Side-chain swaps in a minibinder against a DUF192 domain protein

The surface this binder covers is a short helix and the loops around it, a mix of greasy and charged side chains on a DUF192 domain-containing protein from Acidobacteriota. The binder is a 72-residue miniprotein with three helices. All structures and binding effects here come from prediction, not from bench experiments.

Target: MFRVVLVGALLAVVPTTASEAPEWAVAVFPSGTEFTLEIAATPQERMVGYMFREEVGKNEGMLFLFEATERHGIWMKNCRVPLDIIWLDEQFRVLEIVADAQPCPADGACPSMEPMVAARYVLEIAGGRAAEEKLARGDVLIIHSDPAL

Starting binder: MYYDFPEPKNPEERERMIEEFLEELKRIAKEKYSPEDREIFERKLREAQEDYEENPGSLKEFIENLYDILHR

Folding the sequences together gives this model.
């Protein structure tokens, strides 16, 4: 996903920056179910995530956009509900799922959950929903947004 | 490492980047949190800021300390 930037007579391909990311997207799971996703694109949005949210709707989630494919740890500090955590590659293929991750204690250690592989995106949905949808490693999600990711 | 920022060129730029980072976090909290949760969140931001003011370090060190405080 790139925006072309003209510099003099030279075209330069510049990756979509966080400031130009959509606010929301729709994911279509292999089952056909549609999830409405909030986008966390800036470092601050990613740092915050679902922190302090009282609930996550049955067909809602958050898609974390990273500028590079790396091992992106996710942690549950101050999250109040269980979440399914899904690491995706550049083509929105499921790489790894941590099902039903539980909220961390308010005053206890809350280590990040580290994936075994590098990922471009992370998807968080309500705990249990990935199992209900029978989502598995290797599945490909269809993501619709305006502008496209 | 969960955030990758360009290195500030001098202490003035570092201070500005920290201020901008904290202001955006406050804006997000104002938009998204209850008054009670906002107060908790902003107290944690002040703690990170006070740590920095008492012993200024690099931008990376500030972000890492803020991250740790938010994880407590």
């Amino acid at each position: 996903m790139f925006r072309v930037v003209l510099v003099g007579a030279l075209l330069a391909v510049v990756p979509t920056t966080a400031s130009e990311a959509p606010e929301w997207a729709v994911a279509v799971f292999p089952s056909g179910t549609e999830f409405t996703l909030e986008i966390a694109a800036t470092p601050q949005e990613r740092m915050v995530g679902y922190m302090f949210r009282e609930e996550v709707g049955k067909n809602e989630g958050m898609l974390f956009l990273f500028e590079a494919t790396e091992r992106h740890g996710i942690w549950m500090k101050n999250c109040r509900v269980p979440l399914d955590i899904i690491w995706l590659d550049e083509q929105f293929r499921v790489l790894e799922i941590v099902a039903d991750a539980q909220p961390c204690p308010a005053d206890g250690a809350c280590p990040s959950m580290e994936p075994m592989v590098a990922a471009r995106y992370v998807l968080e949905i309500a705990g249990g929903r990935a199992a209900e949808e029978k989502l598995a490693r290797g599945d490909v999600l269809i993501i619709h947004s305006d502008p496209a990711l | 490492m969960y955030y990758d920022f360009p290195e500030p060129k001098n202490p003035e730029e570092r201070e500005r980047m920290i201020e901008e980072f904290l202001e955006e976090l406050k804006r997000i909290a104002k938009e998204k949190y209850s008054p009670e949760d906002r107060e908790i969140f902003e107290r944690k931001l002040r703690e990170a800021q006070e740590d920095y003011e008492e012993n200024p370090g690099s931008l990376k060190e500030f972000i890492e300390n803020l991250y740790d405080i938010l994880h407590r």

Each round modifies the best design so far and is judged against it. Swapped residues are always the binder's, and the residues they touch are the target's.

1. Leu70Tyr changes a third-helix leucine that rests against the target's Met47. The variant is predicted to underperform the starting design, and the swap is dropped. No reliable binding position emerges, so there are no new contacts to read. Tyrosine may simply be too bulky here.

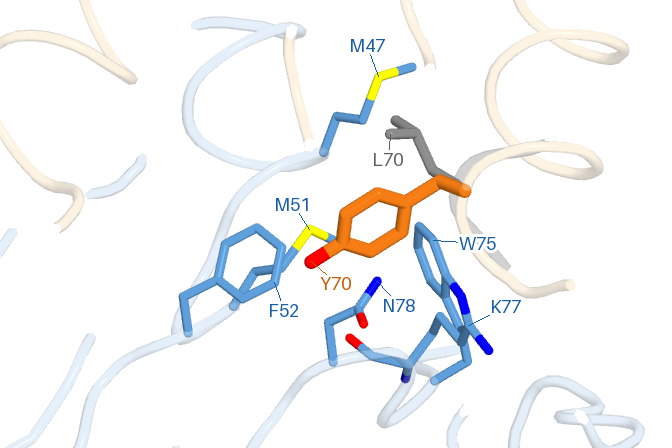
Leu70Tyr near target Met47, Met51 and Trp75, with the old side chain gray, the new one orange and target residues blue. Here and below, any dashes link polar atoms that lie close in one sampled model; some don't hold up in repeat predictions, and the text doesn't count them.

2. Leu25Thr replaces a first-helix leucine lying against Gln44. With this swap the complex is expected to form less readily, so Leu25 stays. The model cannot place the binder with confidence. Threonine is shorter, more polar and less comfortable in a helix, and any of these could contribute.

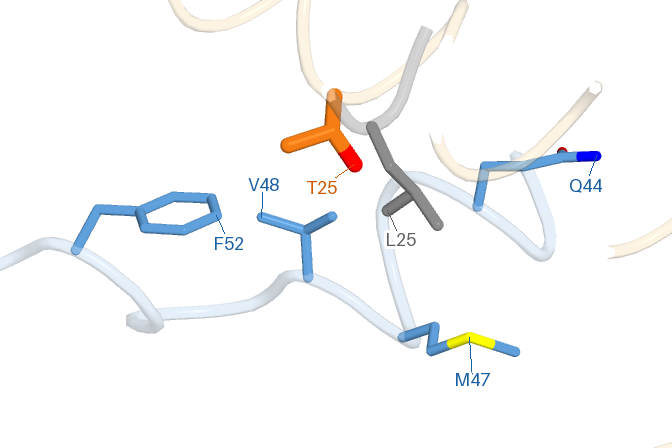
Leu25Thr with target Gln44, Met47, Val48 and Phe52.

3. Phe21Leu/Leu25Ala alters neighboring turns of the first helix, where Phe21 covers Gln44 and Met47 and Leu25 meets Gln44. I'd call the pair a big loser for predicted binding, and it is discarded. The docking is again uncertain. Both swaps remove nonpolar bulk, but their shares can't be separated.

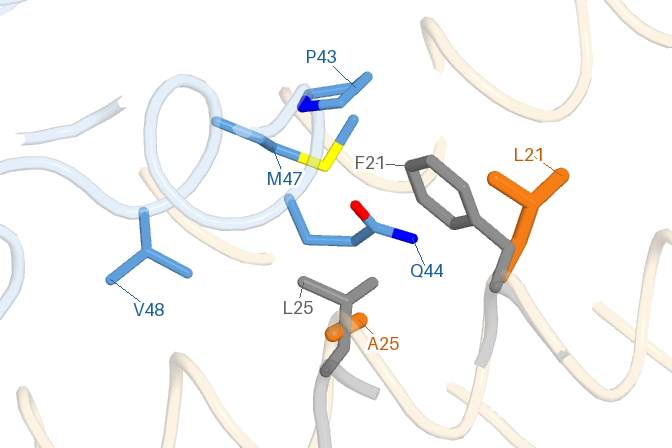
Phe21Leu/Leu25Ala with target Pro43, Gln44, Met47 and Val48.

4. Tyr3Arg sits in the N-terminal loop, where the tyrosine has no consistent partner. The variant is predicted to bind about as well and is not kept. Arginine forms a salt bridge with Glu114, but an exposed ion pair competes with water and probably earns little.

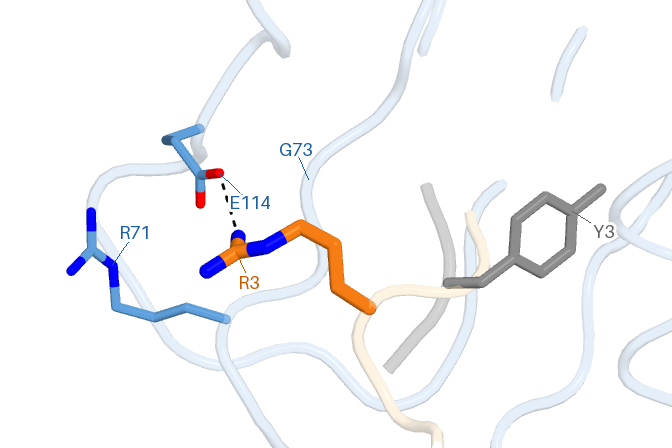
Tyr3Arg with target Arg71, Gly73 and Glu114.

5. Phe5Ala/Phe41Tyr changes the loop residue touching Pro43 and a second-helix residue nestled against Val48, Met51 and Phe52. In the model this binder falls far short of the best design so far, and both swaps go. It finds no dependable placement. Losing the ring by Pro43 or pushing a hydroxyl into a greasy patch could each be responsible.

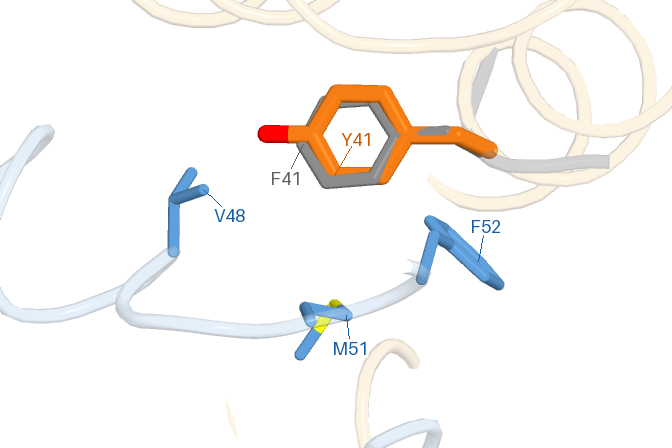
Phe41Tyr with target Val48, Met51 and Phe52.

6. Glu64Val changes a third-helix residue with no lasting target contact. The complex is predicted to form more readily, making this the best design so far. Valine has no steady partner either, and the binder's Phe5 loses touch with Pro43, so the contacts don't explain the gain.

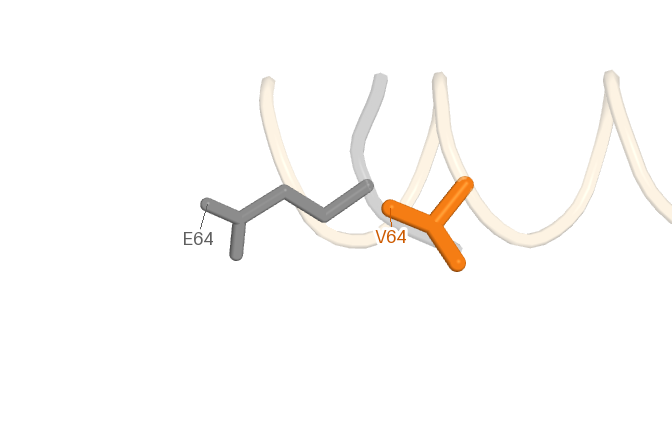
Glu64Val, with no target residue close enough to draw.

7. Tyr2Leu/Asp37Met replaces a loop tyrosine lying on Gly73 and a second-helix aspartate beside Phe52. I'd call it a loser for modelled binding, and neither swap is retained. Leu2 loses steady contact, while Met37 stays against Phe52. The binder shifts: its Phe5 regains Pro43, but its Phe21 leaves that proline and its His71 loses a hydrogen bond to the Met47 backbone. Either swap could be the cause.

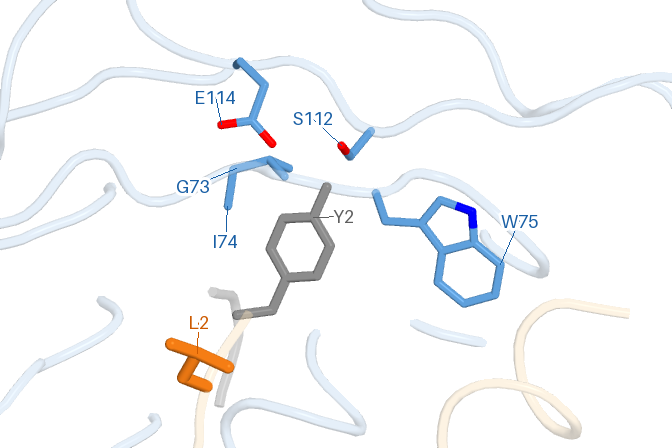
Tyr2Leu with target Gly73, Ile74, Trp75 and Glu114.

8. Tyr33Phe/Tyr67His changes a loop tyrosine touching Phe52 and a third-helix tyrosine that contacts Met47 and Trp75 and hydrogen-bonds to the Trp75 backbone. The variant is predicted to bind better, and both swaps carry forward. Phe33 spreads across Val48, Met51 and Phe52, while His67 keeps only the packing with Trp75. As the binder resettles, its Phe5 reaches Pro43, its Ile28 reaches Val48, and its His71 trades the Met47 hydrogen bond for contact with Trp75. Shedding the hydroxyl at 33 plausibly suits that nonpolar patch, though neither swap is tested alone.

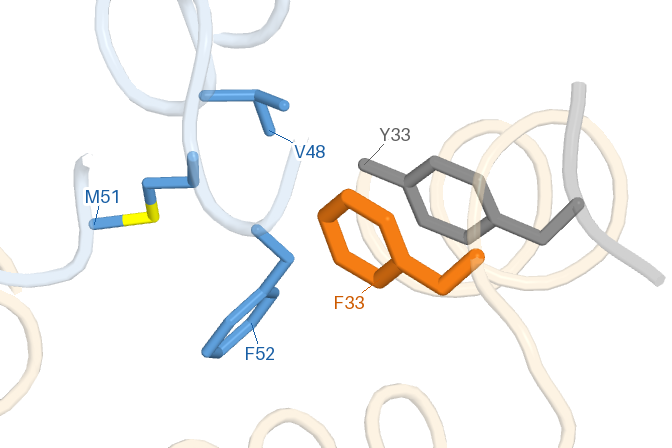
Tyr33Phe with target Val48, Met51 and Phe52.

9. Phe21Gln replaces the ring that now spans Pro43, Gln44 and Met47. The modelled binder badly underperforms the best design so far, so Phe21 remains. Glutamine hydrogen-bonds to Gln44 but gives up the packing, apparently a poor exchange. The binder's Tyr2 also leaves target Glu70, and its Asp4 ends up near that like charge.

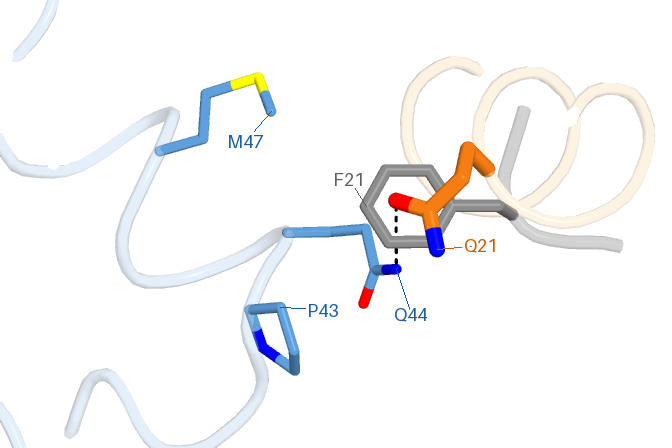
Phe21Gln with target Pro43, Gln44 and Met47.

10. Asp37Asn neutralizes a residue that touches Phe52, forms a salt bridge with Arg80 and sits near the negative Glu54. The complex is expected to form about as readily, and Asp37 stays. Asparagine keeps the Phe52 contact and hydrogen-bonds to Arg80. The lost attraction and the relieved repulsion may roughly cancel.

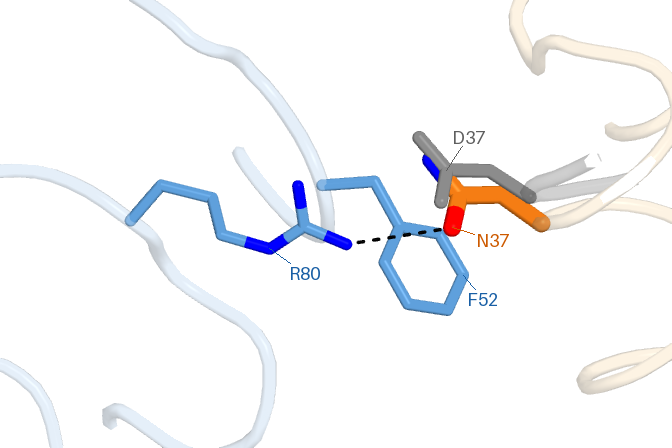
Asp37Asn with target Phe52 and Arg80.

11. Phe21Thr puts a small, branched residue in place of the ring over Pro43, Gln44 and Met47. I'd call it a heavy loser for predicted binding, and it is set aside. Threonine touches and hydrogen-bonds to Gln44 but reaches neither of the others. Together with round 9, this suggests that broad nonpolar coverage matters more here than a hydrogen bond.

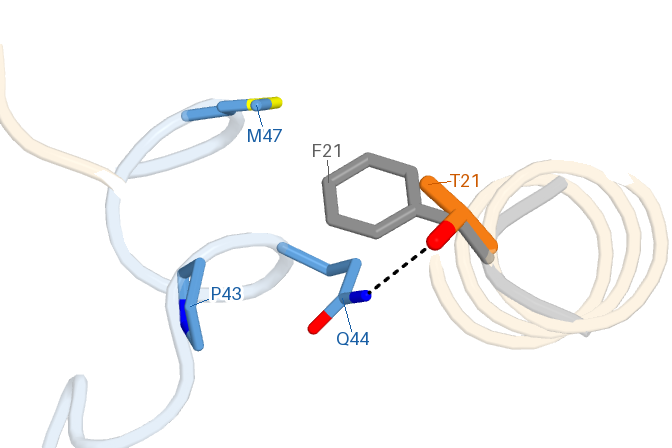
Phe21Thr with target Pro43, Gln44 and Met47.

12. Leu70Gly removes the side chain from a residue that leans on Met47 and hydrogen-bonds to Asn78 through its own backbone. The variant is predicted to bind far worse and is rejected. Glycine only grazes Asn78, and the binder moves. Its Asp4 gains a salt bridge with Arg46, but its Tyr2, Tyr3 and His71 come off target Glu70, Met47 and Trp75, respectively. Glycine probably leaves a gap and loosens the helix, so with round 1 in mind, a medium side chain seems to fit best.

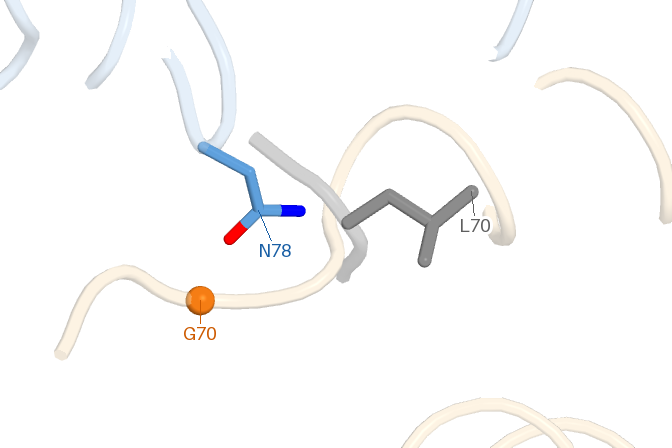
Leu70Gly with target Asn78.

13. Phe5Leu/Lys44Met changes the loop residue on Pro43 and a second-helix lysine with no stable contact. The binder is predicted to outperform the best design so far and takes its place. Leu5 still meets Pro43, and Met44 just brushes Met51, Phe52 and Asn78. The binder's Asp4 forms a salt bridge with Arg46, and its His71 settles against Met47 and hydrogen-bonds to that backbone. Methionine may suit the edge of the greasy patch better than a charge does, but the credit belongs to the pair.

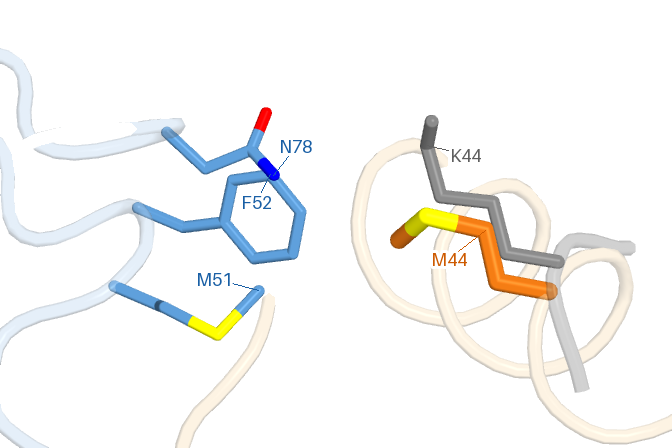
Lys44Met with target Met51, Phe52 and Asn78.

14. Leu25Tyr enlarges the first-helix residue lying against Gln44. The complex is predicted to form much less readily, so leucine is retained. Tyrosine touches Met47 and Val48 as well as Gln44, and the binder's His67 reaches Met47, but its Asp4 loses the Arg46 salt bridge and moves away from target Glu67. More contact need not mean a better fit: the ring may crowd a space that threonine underfills.

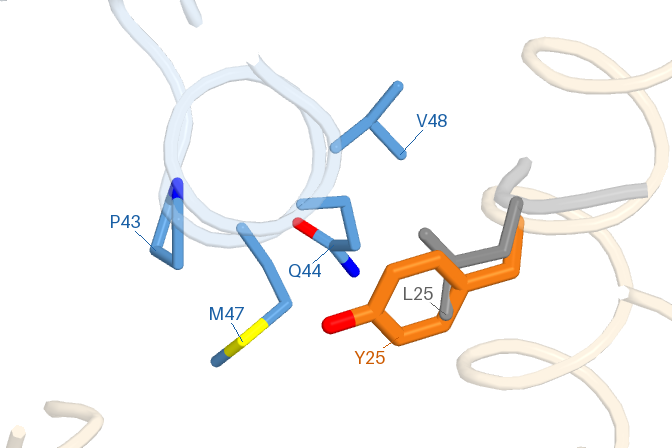
Leu25Tyr with target Pro43, Gln44, Met47 and Val48.

15. Tyr2Asn replaces the loop tyrosine, which now rests on Ala68. I'd call it neutral for predicted binding, and it is not adopted. Asparagine makes only glancing contact with target Glu70, suggesting that the ring contributes little in this design.

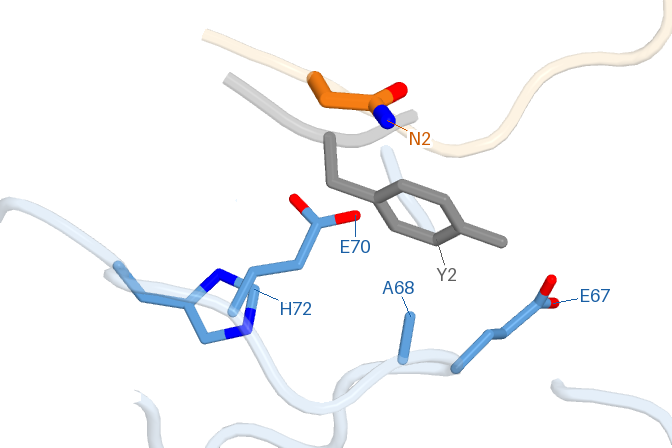
Tyr2Asn with target Glu67, Ala68, Glu70 and His72.

16. Tyr2Asn/Leu70Val changes both the tyrosine on Ala68 and the leucine that contacts Met47 and bonds to Asn78 through its backbone. The variant is expected to bind about as well, and neither swap is kept. Asn2 hydrogen-bonds to target Glu70, while Val70 touches Met47 and Met51 and preserves the Asn78 bond. The binder's Leu25 gains Met47, but its Asp4 loses Arg46 and its Phe41 loses Val48. Since Tyr2Asn alone is neutral, valine appears to be tolerated where tyrosine and glycine are not.

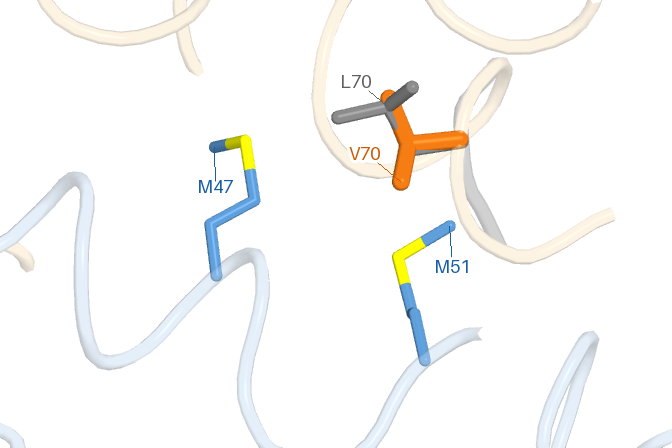
Leu70Val with target Met47 and Met51.

The best design overall comes from round 13 and carries Phe5Leu/Tyr33Phe/Lys44Met/Glu64Val/Tyr67His. It is predicted to bind far better than the starting design, with a confidently modelled interface.

Final binder: MYYDLPEPKNPEERERMIEEFLEELKRIAKEKFSPEDREIFERMLREAQEDYEENPGSLKEFIVNLHDILHR

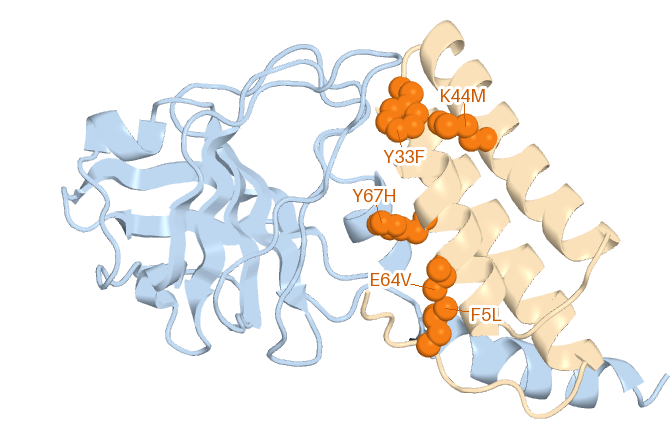
The whole final complex, with the target pale blue, the binder pale orange and side chains that differ from the start as orange spheres.

So what does this target want? The predictions favor well-fitted nonpolar cover over its Pro43, Gln44, Met47, Val48, Met51 and Phe52. On the binder, that means phenylalanine at 21, leucine at 25 and a medium aliphatic residue, leucine or valine, at 70. Phe33 and Phe41 cover the target's Val48, Met51 and Phe52, though the evidence for each comes from paired swaps. The same caution applies to binder Leu5, Met44 and His67, while Val64 helps for reasons the contacts don't reveal.

Around that core, the binder's His71 lies against Met47 and Trp75, and its Asp4, Lys32 and Asp37 pair with target Arg46, Glu38 and Arg80. Adding a salt bridge at binder position 3 or removing one at 37 makes little predicted difference. The models argue against polar replacements at 21, threonine or tyrosine at 25, and glycine or tyrosine at 70, even when the new residue brings a hydrogen bond or extra contact.